# Mutating a minibinder against a Neisseria VanZ family protein

Target, a VanZ family protein from Neisseria: MLTPTIPRNRWLLFSVLWLTAMLYQLLQESSGGTAPFPHFDKIAHFAIFFAQFWLLSKIWLNERYNIPIRSLVITAVCLAAVTETAQALFTNTRQGDWLDAIADIAGATTALWLAQKVQNAHRNI

Starting binder: DEKAEEAEEELDELEEEYDDEMISMIAFFLLIVASSSSSSSSHHHHTHDILMFAFIIFVFFFFFSTFKFVFKIEKRAKKKKEEQ

Computed backbone of the complex, before any changes:
Amino acid sequence: MLTPTIPRNRWLLFSVLWLTAMLYQLLQESSGGTAPFPHFDKIAHFAIFFAQFWLLSKIWLNERYNIPIRSLVITAVCLAAVTETAQALFTNTRQGDWLDAIADIAGATTALWLAQKVQNAHRNI
Amino acid sequence: DEKAEEAEEELDELEEEYDDEMISMIAFFLLIVASSSSSSSSHHHHTHDILMFAFIIFVFFFFFSTFKFVFKIEKRAKKKKEEQ
């Protein structure tokens, strides 16, 4: 079972827009530019995945539906693998750096954890 | 009954307020990105740094606003459960 029916609301639109922005940032990194501070890349990975998966969870939270946690976790792992592969193909400085994938997954799981708290709060009302 | 309806309406209003803040922030950030794309060809070094800094500020605000919202709604749900 891949995913349940995806509600069509504004949060789906925002999720798609954020995904587009994430992919754009990936291309910008491969084109060069300077980080504003050390370890910006790790913070950016966490923050991007946090925002992405919070927006995705809002799709179901907005309708008071159950969040498809299993599907979203699988998506997070797949997306992290894809972004690691893309970055490895365009930069040599990231070869063997597992911390980016950890930051991606940490961001996603933090967002899903917070979203489940909201889901549980909805059920308790 | 009246208390249950009032509590539900209060939580809906809190969530609406949060949603409005997030939509405004996302729209503002997307506007900044679009403006940077229009002018980036002539000043890409400075535009890139400003965009990255703005991105961090918006994500930081995003994170804290979300945490604050979750804390508020969880507190309200706990209070209602204790009143049962």

All complexes here are computer models, and the binding outcomes drawn from them are predictions, not measurements.

## Helix 1 and its helix 2 neighbors

Q: What do the binder mutations L11→F, F29→L and S37→T do?

A: Predicted binding hardly changes, so the starting design stays. These helix 1 positions keep their target partners: 11 lies against I125, 29 against W18, and 37 grazes Y24.

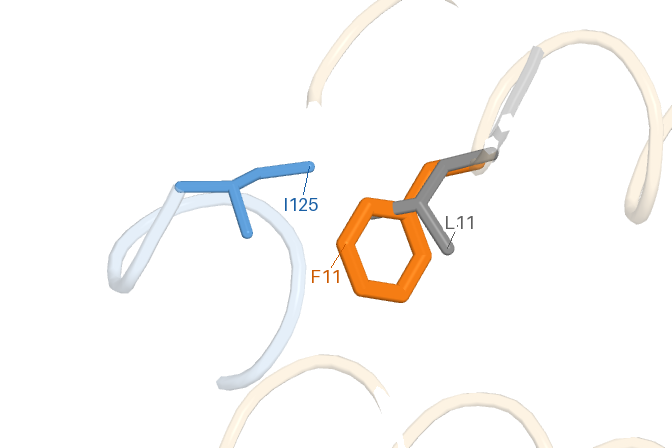
L11→F beside target I125, with the old side chain gray, the new one orange and the target blue. Here and below, any dashes link polar atoms that lie close in one sampled model; the discussion ignores those that don't recur across predictions.

Q: How do E15→L, E16→Q and F69→H fare?

A: The design is predicted to bind worse and is dropped. Its placement is uncertain, but leucine cannot reproduce E15's salt bridges to target K58 and R64 or its hydrogen bond to H122, a plausible cost. Binder E16 and F69 had little contact to lose.

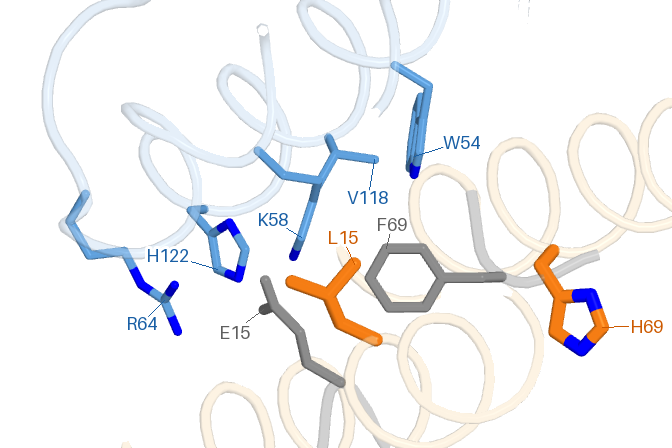
E15→L and F69→H with target W54, K58, R64, V118 and H122.

Q: What about D12→Q, I23→D and V59→S?

A: The prediction is about level, and none is kept. Binder position 12 loses its salt bridge to target R64, while 23 trades packing against target F14 for a bridge to R10. The small serine retains target A47 but loses W18. Gains and losses may cancel.

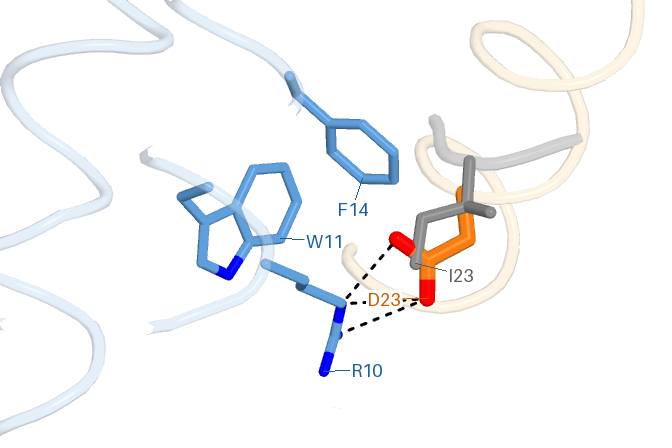
I23→D with target R10, W11 and F14.

Q: What follows from I23→W, F63→M and T66→M?

A: The set is computed to be unfavorable and is discarded. Originally, binder I23 met target R10 and F14, while binder F63 and T66 covered the target aromatics F46, F50 and W54. Without a reliable model of the new complex, the cause remains open.

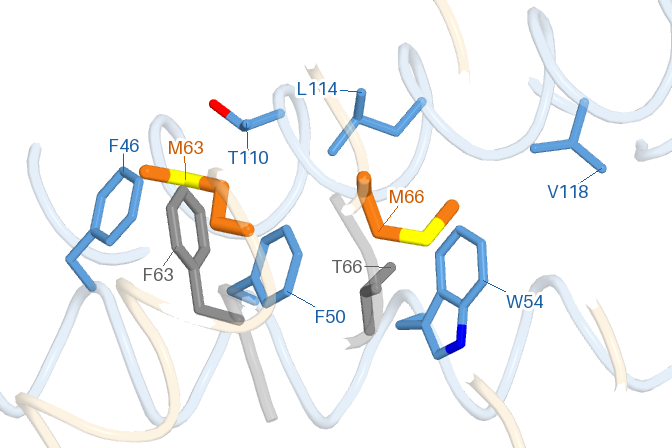
F63→M and T66→M near target F46, F50 and W54.

Q: And I23→W with Y18→M and F63→L?

A: This design also comes out behind in the prediction. Methionine still touches target W54 but lacks the tyrosine hydroxyl that hydrogen-bonded to it. Binder W23 loses target R10, and binder E15 its bridge to target K58, whereas L63 keeps its partners. The lost polar contacts may be responsible.

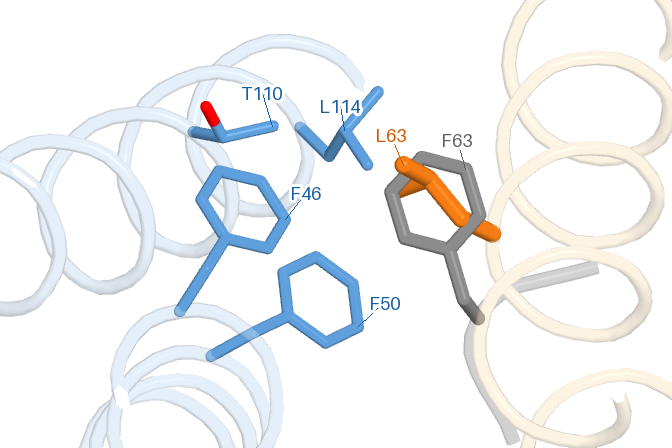
F63→L with target F46, F50, T110 and L114.

## The central hydrophobic face

Q: How do M52→G, F55→M and A77→V, all on helix 2, compare?

A: They are computed to be roughly neutral, leaving the starting design in place. Glycine gives up target P36 and F40. Binder M55 keeps target W18 and I48, exchanging A44 for Q25, and valine still meets target A121.

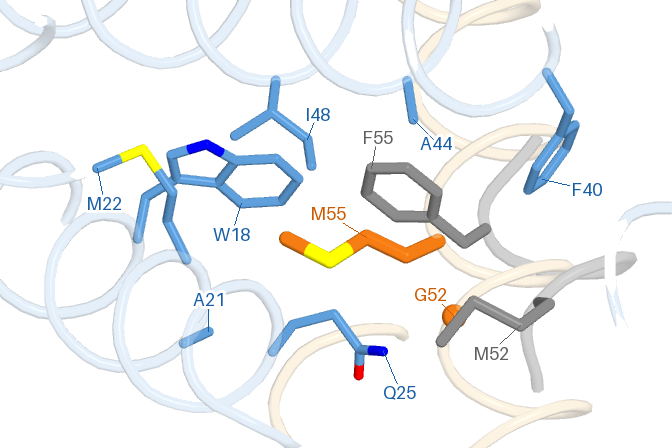
F55→M and M52→G near target W18, Q25, F40 and I48.

Q: What happens with I26→F and F69→Y?

A: The pair is predicted to boost binding and is carried forward. On helix 1, I26 reached only target F14; the larger ring also reaches W18, A51 and L55. Binder position 69 still just brushes target W54 and V118, so fuller hydrophobic packing at 26 is the likelier explanation, though neither mutation is tested alone.

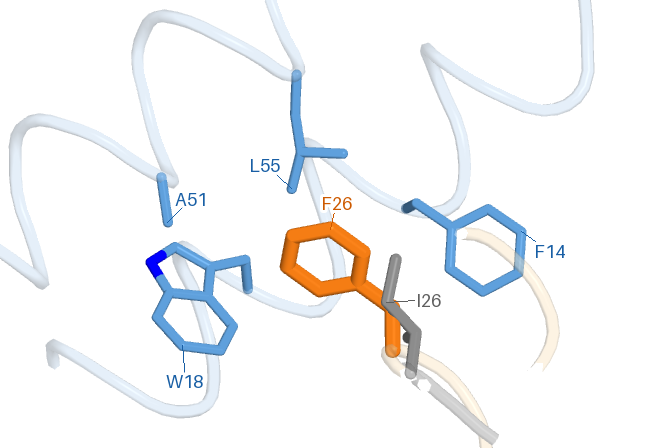
I26→F with target F14, W18, A51 and L55.

Q: What do T66→W and Y69→I do to that design?

A: It is predicted to bind far worse, so both are dropped. No dependable binding arrangement emerges. Binder T66 sat against target W54, where a bulky tryptophan may not fit, but losing the ring at 69 could also matter.

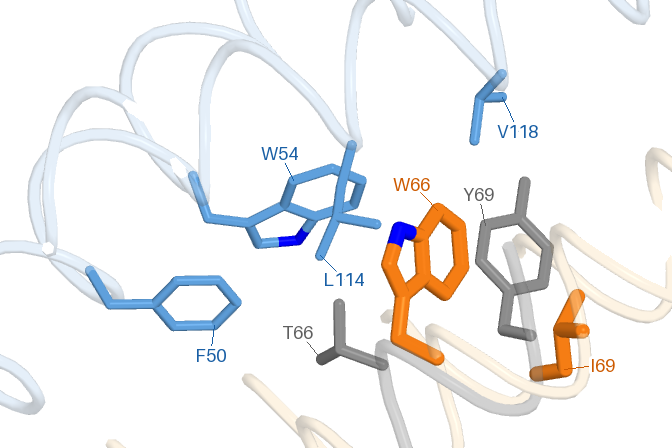
T66→W and Y69→I with target F50, W54, L114 and V118.

## The target's C-terminal end and the adjoining face

Q: How about L11→I and A27→G?

A: Predicted binding is essentially unchanged, and neither is retained. Isoleucine, similar to leucine in size and chemistry, preserves contact with target I125. Glycine removes the methyl group that touched target F14, apparently at little cost.

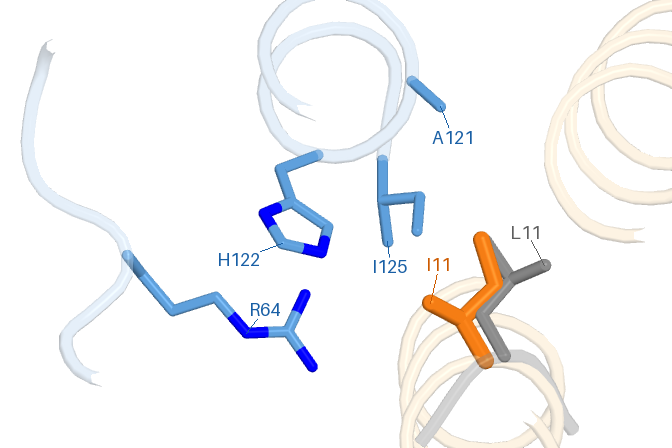
L11→I with target R64, A121, H122 and I125.

Q: What is the effect of L51→I, F63→I and A77→V?

A: The design comes out ahead in the prediction and becomes the best design so far. Binder I63 keeps target F46, A47 and F50, V77 keeps target A121, and I51 has no steady partner, so these contacts do not explain the gain. Helix 1 may settle differently: its A7, L11 and D19 gain contacts with target I125, H122 and R10, respectively, although other contacts disappear.

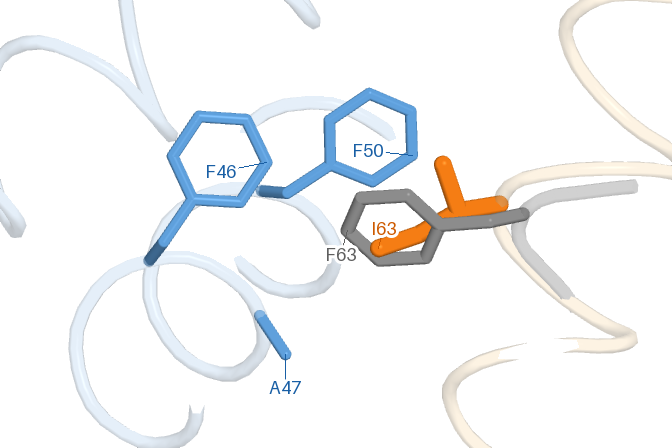
F63→I with target F46, A47 and F50.

Q: Where do E8→R, L30→F and K80→Y lead?

A: They are computed to be favorable, and all are kept. Binder R8 and Y80, on different helices, now both rest against target I125, while F30 makes no lasting contact. Arginine's long aliphatic stem and tyrosine's ring may together shelter this hydrophobic terminal residue.

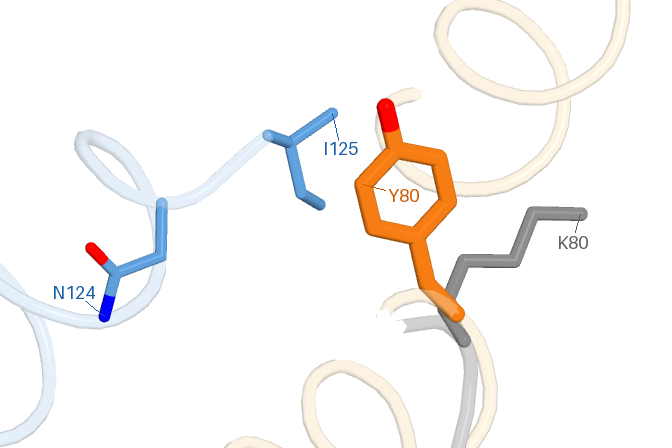
K80→Y with target N124 and I125.

## Helix 2 and the charged patch on helix 1

Q: How does the design respond to A4→R and F55→M?

A: The pair is predicted to diminish binding and is set aside. Binder R4 reaches target I125, but position 55 lets go of target F40, A44 and I48, and the bridge from binder D19 to target R10 disappears. M55 kept contact in the earlier, neutral design, so its effect seems to depend on its surroundings.

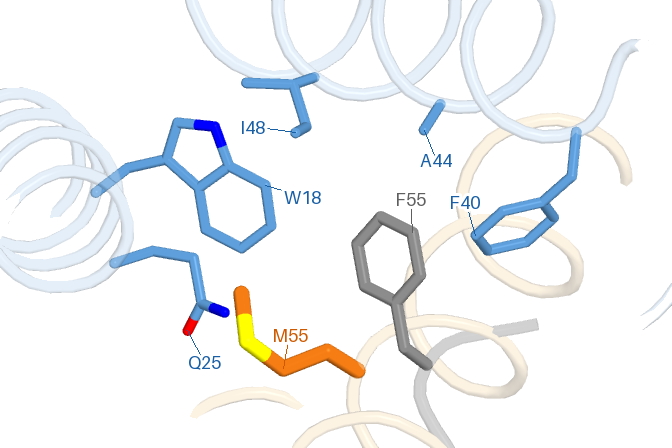
F55→M with target W18, Q25, F40, A44 and I48.

Q: What comes of E15→D, V70→I and Y80→L?

A: This design falls far behind the best design so far in the prediction. The shorter D15 keeps target R64 and gains a hydrogen bond to H122, but loses K58. Binder I70 loses target K117 and V118, while L80 still touches target I125. Even conservative swaps may upset a fit that depends on side-chain length.

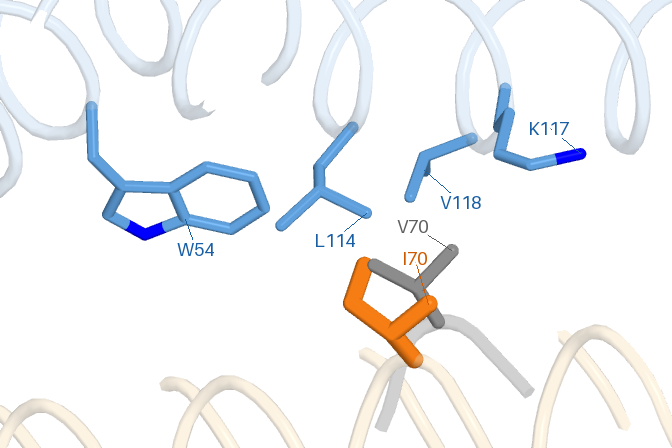
V70→I with target W54, L114, K117 and V118.

Q: And D49→E with I56→M?

A: The computed result is about even, and neither is adopted. Binder position 49 has no stable target contact with either acid. Methionine, still hydrophobic, holds target F40 while releasing F37.

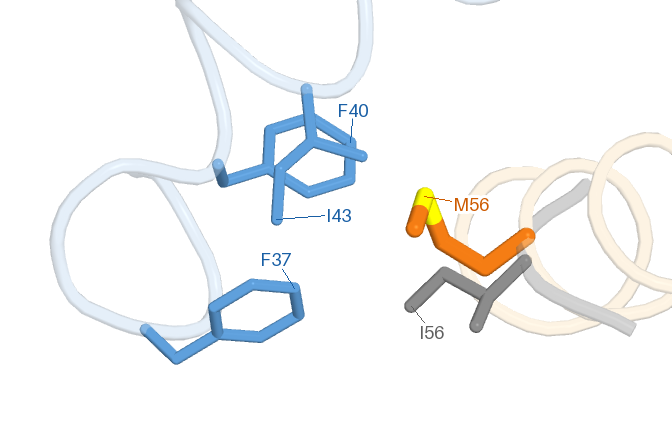
I56→M with target F37, F40 and I43.

Q: What if D49→E accompanies M52→G and F62→D?

A: The combination is computed to be strongly unfavorable. Binder F62 lay against target F50, A51 and W54; aspartate loses A51 and puts a charge beside the two rings. Binder G52 also loosens contact with target F40. Because the other two mutations appeared in neutral designs, burying D62 is the main suspect.

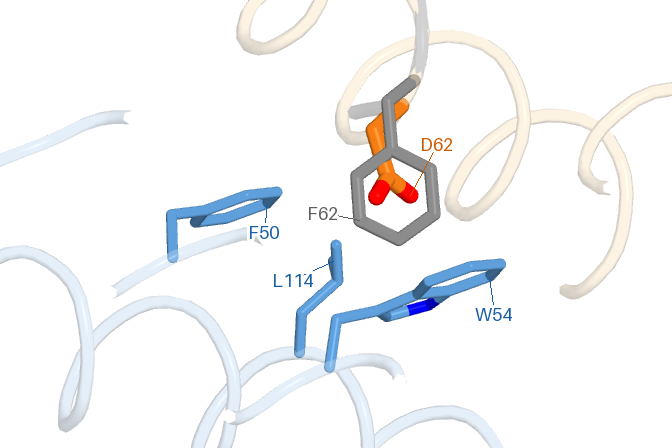
F62→D with target F50, W54 and L114, the old binder overlaid on the new pose.

Q: How do Y18→R, D19→E and V70→D fare?

A: Much worse binding is predicted, and they are dropped. Binder R18 loses the hydrogen bond to target W54, while E19 preserves the bridges to target R10 and K58. Binder D70 retains only target L114, losing W54, K117 and V118. Charge probably suits this largely nonpolar site poorly, though its share is not isolated.

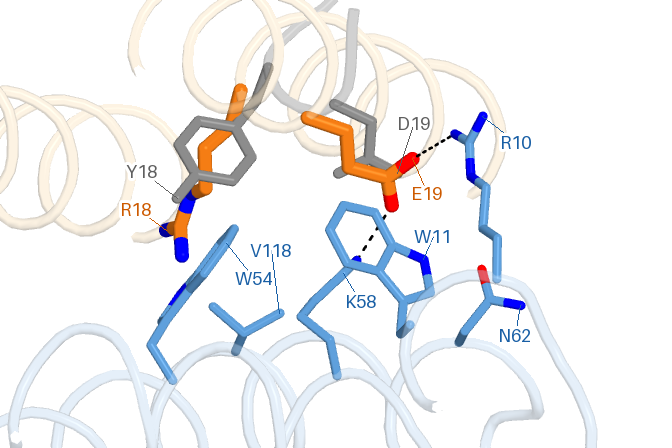
D19→E and Y18→R near target R10, W11, W54 and K58.

Q: What results from F55→V, T66→I and Y80→W?

A: The design is predicted to bind worse than the best design so far. Binder I66 and W80 keep their partners, but V55 loses target F40, A44 and I48. Valine is probably too short to replace the ring, although contacts also slip elsewhere along helix 2.

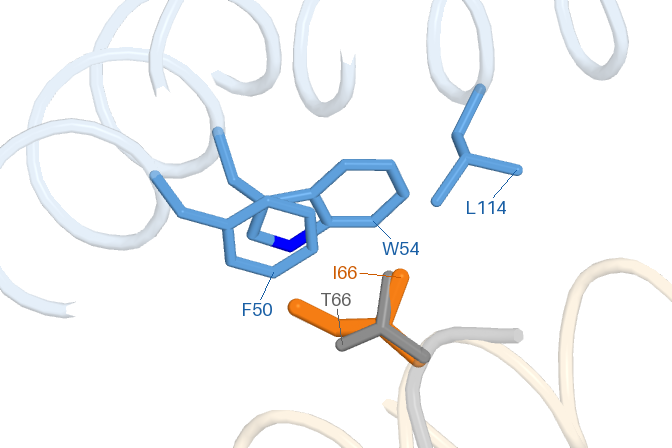
T66→I with target F50, W54 and L114.

## The whole interface

The best design overall carries E8→R, I26→F, L30→F, L51→I, F63→I, F69→Y, A77→V and K80→Y. It is predicted to bind far better than the start, with a confidently modeled interface.

Final binder: DEKAEEAREELDELEEEYDDEMISMFAFFFLIVASSSSSSSSHHHHTHDIIMFAFIIFVFFFIFSTFKYVFKIEKRVKKYKEEQ

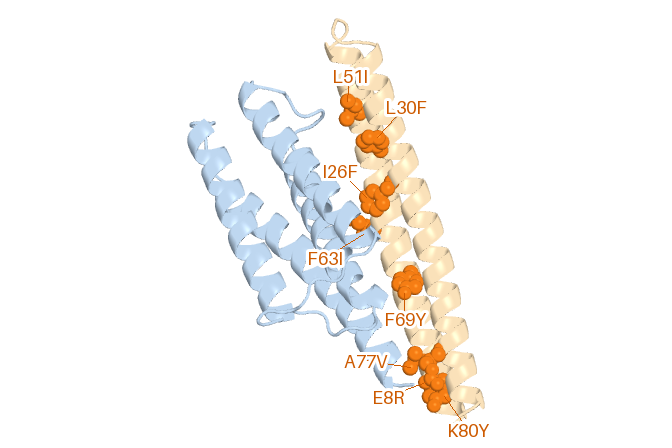
The final complex, with the target pale blue, the binder pale orange and the mutated side chains as orange spheres.

The predictions favor a broad hydrophobic face with aromatic binder residues at 26 (against target W18 and L55), 55 (target F40, A44 and I48) and 62 (target F50, A51 and W54). The binder's branched I63, T66 and V70 extend this face, and its R8 and Y80 cover target I125.

Around it, they favor binder acids that meet target bases: D12 with R64, E15 with K58 and R64, D19 with R10 and K58, and E74 with K117. Binder Y18 adds a hydrogen bond to target W54.

They disfavor designs with aspartate at binder position 62 or 70, tryptophan at 23 or 66, valine at 55, or replacements for E15 and Y18. Since every design changes several residues, these single-position preferences remain inferences.